The target is RNA 2',3'-cyclic phosphodiesterase from an unclassified Candidatus Hydrogenedentes.

Target sequence: MMRLFAAIPLPEASHAALHSLVHTLKPESGGVTWVKPDNMHLTLRFYGEVSEEQLPALSRYLEKHLAPYNAPELLVRGVGAFPSFKKPSVVWAGIETISGDIRGIQGTTEQAAREIGLAPKTHAFHPHVTIARLRKMATASVFASLLQPYQEPGGIPEFGPEFCAGKILLFRSLLTPRGPVYTIVREITLT

Starting minibinder sequence: MKVKGYTEIAKLESSAGLEMYAFKHKKTGEYAVIFKDAMTKDYPDLVSVPKEDLDKLFDFFGYKR

Here is the predicted structure of the unmutated complex.
Amino acid sequence: MMRLFAAIPLPEASHAALHSLVHTLKPESGGVTWVKPDNMHLTLRFYGEVSEEQLPALSRYLEKHLAPYNAPELLVRGVGAFPSFKKPSVVWAGIETISGDIRGIQGTTEQAAREIGLAPKTHAFHPHVTIARLRKMATASVFASLLQPYQEPGGIPEFGPEFCAGKILLFRSLLTPRGPVYTIVREITLT
Amino acid sequence: MKVKGYTEIAKLESSAGLEMYAFKHKKTGEYAVIFKDAMTKDYPDLVSVPKEDLDKLFDFFGYKR
């Protein structure tokens, strides 16, 4: 069994900009898990546990049905927090679609799950990049204050330039004592 | 998911594997959430939320009530 997910990688300029955001949100008050910049991506579909016997069908479906899509143009823009900026537990950067059909692409990755017999996910797709998780809420007010500038309409930051999302990657996730390690199992190139 | 003093009232999962468990306190009626990331299997703390914020989260996840 392999833990698999489909994702769009970010360009290096966006990784660098998000790394600077992480630095701006320090000093860390403890209980925060920061996503390493190299692990930052736009996840399209988490498949969970996939058997080696299921992998060829999943890969074949993704390769065949993603190929017709033109590569969308995306922009990493804005900051959000769940459940709220007042009590952040998960902090994320937004993804804006400049052109192309990101929802059709995500829908194809969703249909690929059904083709191998995985349960459907019925909840909405909201493009984003996770940057931090707060494991403890002991310093929620301090961390919420650091996020305050990003709530203002006139202060919506951009993290790197617009980019052409020309690749969809199928990743394997391995949990290690030092965090998750991602390896590419398949790469699908868009037009 | 079992949390002492709370009843689970919903479990939602995004396409990206972010799970939200929603709870209501048995005695006070206070709402709370836990976010669990299936990719990392982290177990963050329970966070109390006002009903208005919980309703926005249900809308964000596309939950029909």
């Amino acid at each position: 069994m392999m833990r698999l997910f489909a994702a769009i990688p970010l360009p290096e300029a966006s990784h660098a900009a998000l790394h600077s955001l992480v630095h701006t949100l320090k000093p860390e008050s403890g209980g925060v898990t920061w996503v390493k910049p190299d692990n930052m991506h736009l996840t399209l579909r988490f498949y969970g546990e996939v058997s080696e016997e299921q992998l060829p069908a999943l890969s074949r479906y993704l390769e065949k049905h993603l190929a017709p899509y033109n590569a969308p143009e995306l922009l990493v823009r804005g900051v959000g927090a769940f459940p709220s900026f007042k009590k952040p537990s998960v902090v994320w950067a937004g993804i804006e679609t400049i052109s192309g059909d990101i929802r059709g692409i995500q829908g194809t990755t969703e249909q690929a799950a059904r083709e191998i017999g995985l349960a459907p996910k019925t909840h909405a797709f909201h493009p984003h990049v996770t940057i931090a998780r707060l494991r403890k809420m002991a310093t929620a007010s301090v961390f919420a204050s650091l996020l305050q500038p990003y709530q203002e309409p006139g202060g919506i930051p951009e993290f790197g330039p617009e980019f052409c999302a020309g690749k969809i990657l199928l990743f394997r996730s391995l949990l290690t004592p030092r965090g998750p390690v991602y390896t590419i199992v398949r790469e699908i190139t868009l037009t | 998911m079992k949390v002492k003093g709370y009843t689970e009232i919903a479990k939602l999962e995004s396409s990206a594997g972010l799970e939200m468990y929603a709870f209501k306190h048995k005695k006070t009626g206070e709402y709370a959430v836990i976010f669990k990331d299936a990719m990392t299997k982290d177990y963050p703390d329970l966070v109390s939320v006002p009903k208005e914020d919980l309703d926005k989260l249900f809308d964000f996840f596309g939950y029909k009530r």

All structures and changes in binding described here are computed predictions, not laboratory measurements.

What happens with alanine in place of the binder's Glu13?

Predicted binding is unchanged, so the starting design remains the template, the best design so far, on which each step builds. A salt bridge with the target's Lys121 gives way to a backbone hydrogen bond with its His123, suggesting that the charge pair is dispensable.

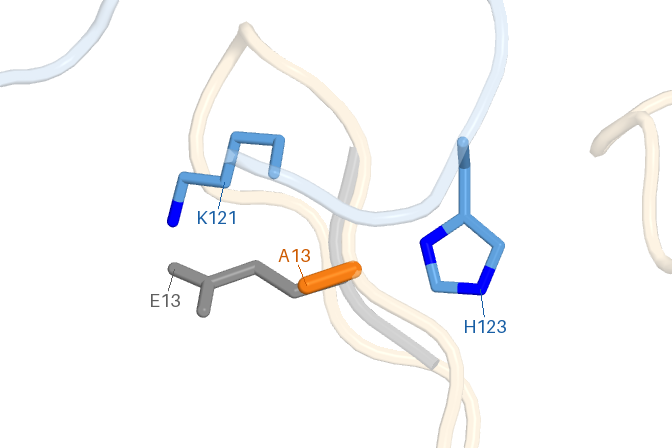
Alanine in place of Glu13 near target Lys121 and His123, with the old side chain gray, the new one orange and target residues blue. Here and below, any dashes link polar atoms that lie close in one sampled model; only those that persist from model to model count as bonds in the text.

How does tyrosine in place of Leu12 fare?

The calculation shows no clear preference, and leucine stays. Both side chains pack from the binder's first strand against the target's His123, so the aromatic ring appears to add little.

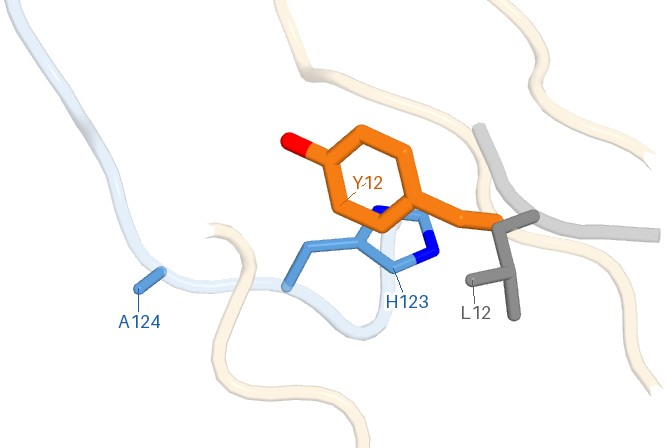
Tyrosine in place of Leu12, with target His123 and Ala124.

What does aspartate in place of Ala38 do?

It is predicted to impair binding severely and is discarded. This loop alanine rests on the target's Phe46 while its backbone hydrogen-bonds to target Arg3. The variant cannot be placed reliably, so its contacts are unknown, but a larger, charged group may fit poorly against that ring.

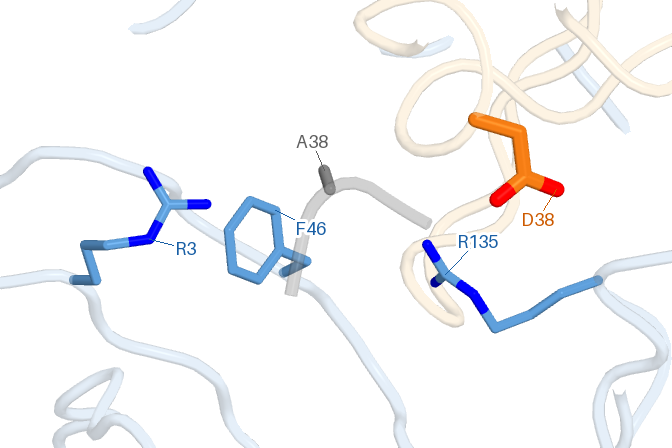
Aspartate in place of Ala38, overlaid on the template's pose, with target Arg3, Phe46 and Arg135.

What about glutamate in place of Ala16?

It performs about as well as the template in silico and is not kept. Glutamate retains this loop position's packing on target Thr43 and adds packing and a hydrogen bond with target His128. The cost of drawing a charge out of water may offset the gain.

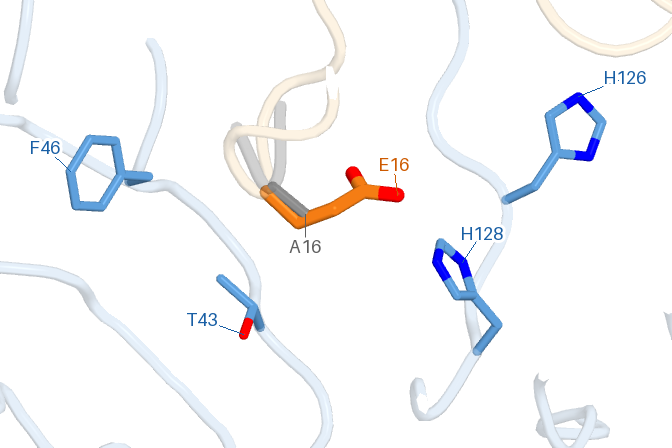
Glutamate in place of Ala16, with target Thr43 and His128.

Does glutamate in place of Lys41 make a difference?

Predicted binding stays level, and the template keeps lysine. The mutation turns a like-charge pairing with the target's Arg3 into a salt bridge and preserves the loop's packing on target Leu175. That looks helpful, so the contacts do not explain the result.

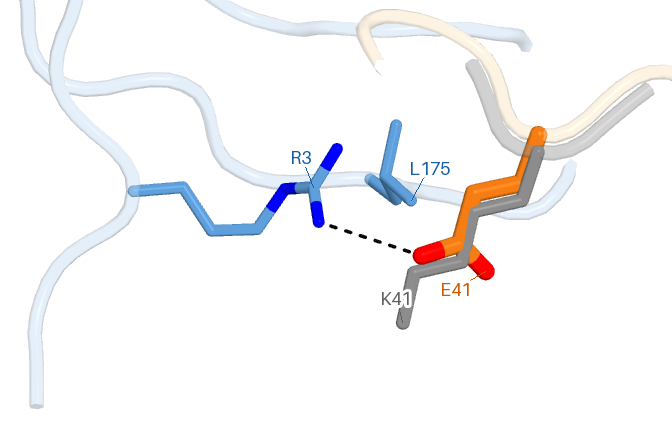
Glutamate in place of Lys41, with target Arg3 and Leu175.

What follows from asparagine in place of Phe60?

The step is neutral in the calculation and is not adopted. This helix position loses its contacts with target Phe82 and His126. New packing elsewhere, including the binder's Phe35 on the target's Ser89, may compensate.

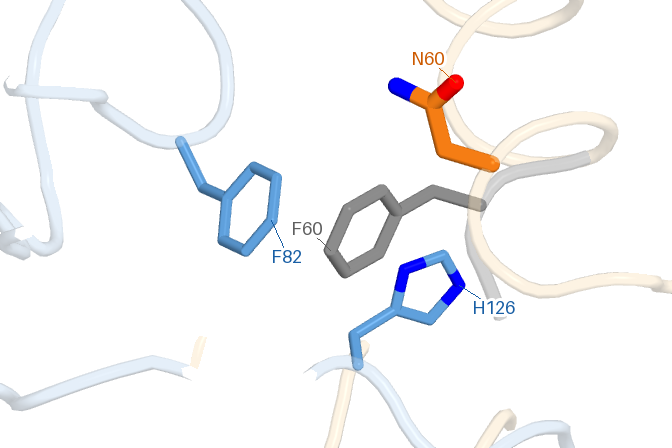
Asparagine in place of Phe60, with target Phe82 and His126.

How does lysine in place of Ala16 compare?

Predicted binding is unchanged, as is the template. Lysine keeps the contact with target Thr43 and hydrogen-bonds to both the side chain and backbone of target His128. Since glutamate fares similarly, charge seems to matter little here.

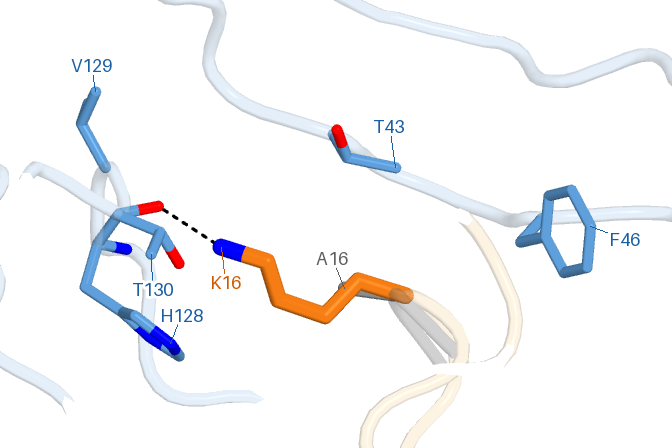
Lysine in place of Ala16, with target Thr43 and His128.

What comes of combining methionine in place of Leu12, valine in place of Leu18 and threonine in place of Val47?

The combination underperforms in silico and is dropped. Strand positions 12 and 18 lose their hold on target His123 and Phe82, respectively. In the loop, Thr47 still meets target Lys87 and Met137 but leaves Pro83. Thinner hydrophobic packing is a plausible cause, though no single mutation can be blamed.

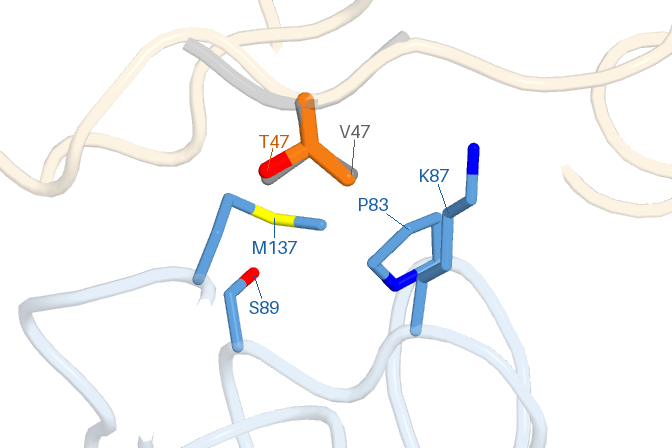
Threonine in place of Val47, with target Pro83, Lys87 and Met137.

And serine in place of Glu13?

The calculation neither favors nor disfavors it, so glutamate remains. Serine gives up the salt bridge and only grazes the target's Lys121 and Thr122. As with alanine, the loss seems cheap, perhaps because water competes for such charges.

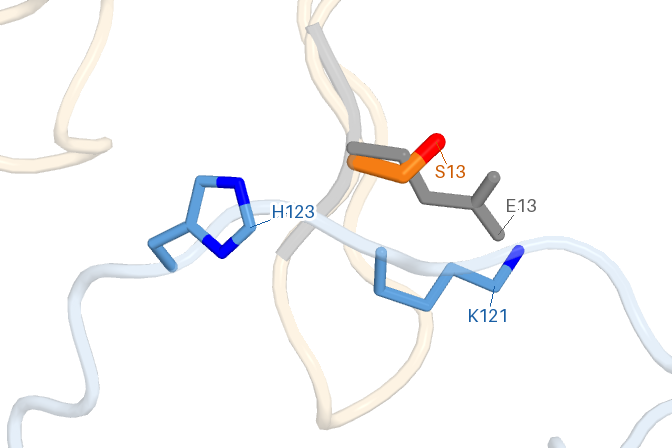
Serine in place of Glu13, with target Lys121 and His123.

What is the effect of glutamine in place of Asp45?

It is predicted to improve binding, and the variant becomes the template. Aspartate meets the target's Arg135 through a hydrogen bond between backbones. Glutamine instead lies along the target's Arg135, Lys136 and Met137 and hydrogen-bonds to the Lys136 backbone. Its extra length and its amide, which can donate hydrogen bonds, probably suit this stretch.

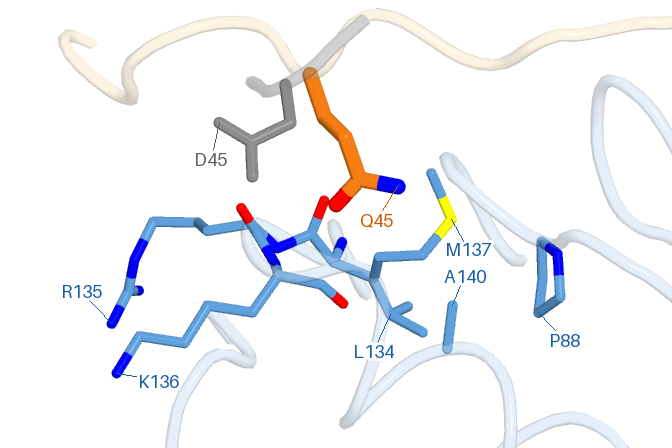
Glutamine in place of Asp45, with target Arg135, Lys136 and Met137.

What happens with phenylalanine in place of Ala16, aspartate in place of Met39 and tryptophan in place of Asp42?

Together these loop mutations are predicted to stabilize the complex, and all enter the template. Phe16 keeps alanine's contact with target Thr43 and also reaches the rings of Phe82 and His128. Asp39 gives up methionine's packing on target Phe5 and Thr43 but forms a salt bridge with the target's Arg3 and hydrogen bonds with its Ser173 and Tyr182.

Trp42 trades contacts with target Thr33 and Arg135 for packing on Ser89, Val90 and Arg133 and a hydrogen bond to the Leu134 backbone. Broader aromatic surfaces and a well-partnered carboxylate may both help, but this step cannot separate them.

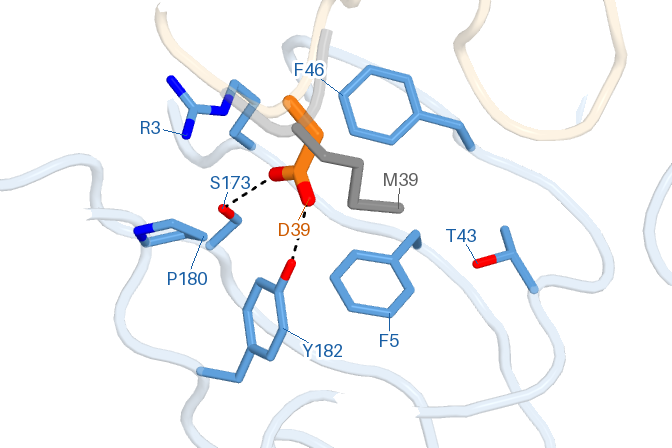
Aspartate in place of Met39, with target Arg3, Phe46, Ser173 and Tyr182.

How does the design respond to tyrosine in place of Asp37?

Predicted binding is reduced, so aspartate stays on this strand. Tyrosine packs against the target's Val90, Thr130 and Arg133 and hydrogen-bonds to Thr130, but forfeits the Arg133 salt bridge. The binder's Asp39 also loses its bonds to target Arg3 and Ser173, suggesting that the bulky ring unsettles the adjoining loop.

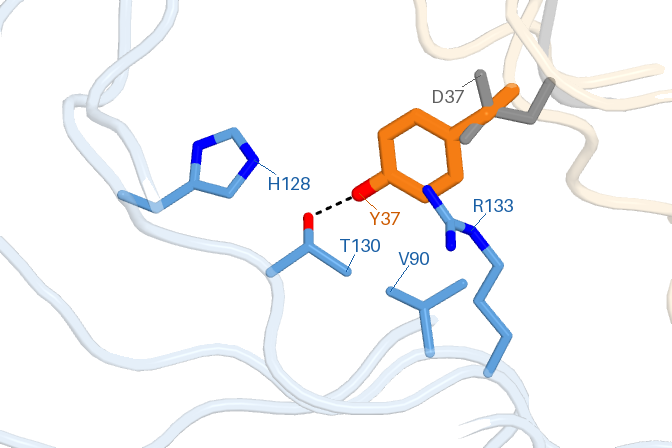
Tyrosine in place of Asp37, with target Val90, Thr130 and Arg133.

What about methionine in place of Phe16?

It is disfavored by the calculation and set aside. Methionine still touches target Thr43 and His128 and adds Phe125 and His126, but lets go of Phe82. Of the side chains tried here, only phenylalanine packs on that target ring, which may explain its advantage over methionine.

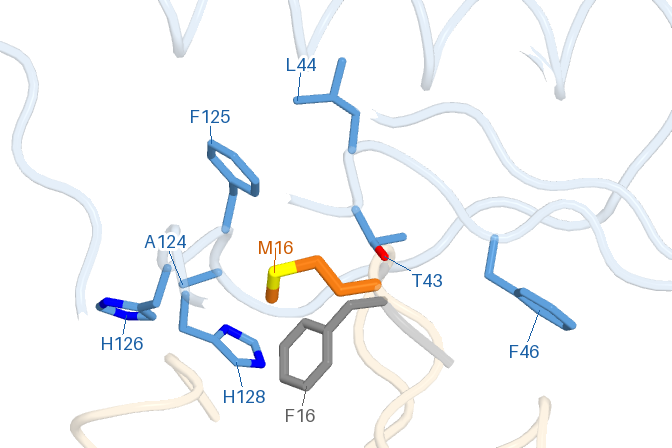
Methionine in place of Phe16, with target Thr43, Phe125, His126 and His128.

What does serine in place of Pro44 do?

The variant outperforms the template in silico and replaces it. Proline has no lasting contact, and serine only brushes the target's Ser89 and Leu134, so direct contacts explain little. A more flexible loop may let neighbors settle: the binder's Trp42 now packs on target Leu134, and its Asp37 on target Arg133.

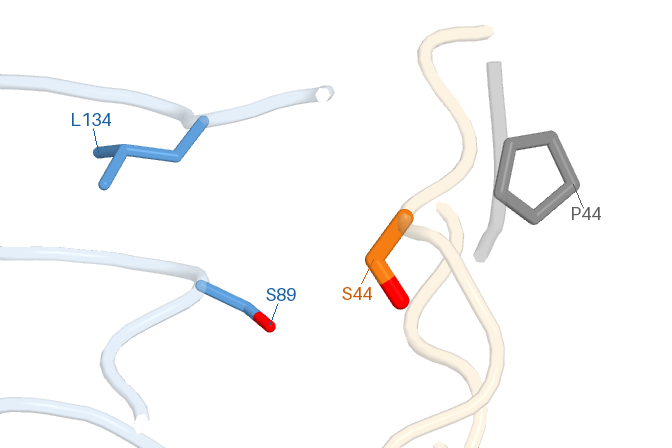
Serine in place of Pro44, with target Ser89 and Leu134.

What comes of alanine in place of Glu13, alanine in place of Val47 and isoleucine in place of Leu57?

The set is predicted to destabilize the complex greatly and is rejected. Ala13 loses the salt bridge with target Lys121, Ala47 no longer reaches target Pro83 or Lys87, and Ile57, in the helix, keeps target Pro83 but loses Phe82. The binder's Phe16 and Val49 also slip off that patch. Since alanine at 13 is neutral alone in the starting design, lost hydrophobic packing is the likelier cause, although it is not isolated here.

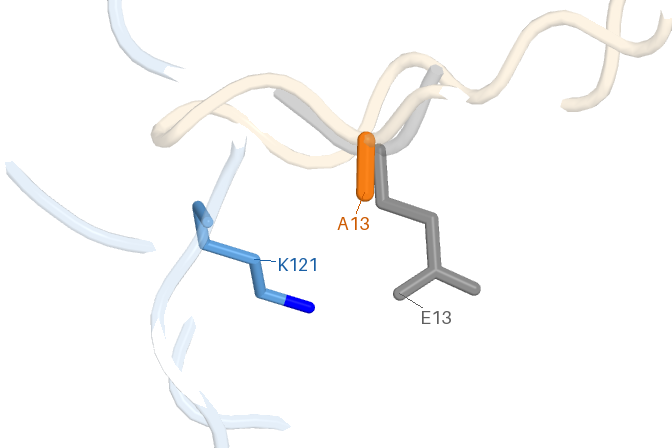
Alanine in place of Glu13, with target Lys121.

Which design comes out best overall?

It is the template carrying Phe16, Asp39, Trp42, Ser44 and Gln45. It far outperforms the starting design in silico, and its interface is predicted with confidence.

Final sequence: MKVKGYTEIAKLESSFGLEMYAFKHKKTGEYAVIFKDADTKWYSQLVSVPKEDLDKLFDFFGYKR

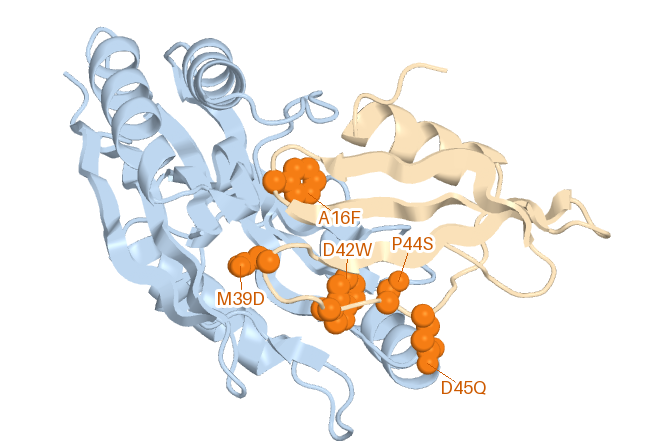
The final complex, with the target pale blue, the binder pale orange and side chains that differ from the start as orange spheres.

What does this target want from a binder?

The predictions favor hydrophobic cover over the target's Phe82 and Pro83, supplied by the binder's Phe16, Leu18, Val33, Phe35, Val47, Val49 and Leu57. Around that patch, the favored design has small Ala38 against target Phe46, acidic Asp37 and Asp39 facing target Arg133 and Arg3, and bulky Trp42 on target Val90 and Arg133, although Asp39 and Trp42 are tested only within a group. The calculation also prefers glutamine's longer, neutral side chain at binder position 45 and serine over proline at 44.

The predictions argue against aspartate at binder position 38, tyrosine at 37, methionine in place of Phe16, and combinations that thin the hydrophobic cover. Salt bridges from binder positions 13 and 41 bring no clear computed benefit, so an attractive contact alone does not ensure better predicted binding.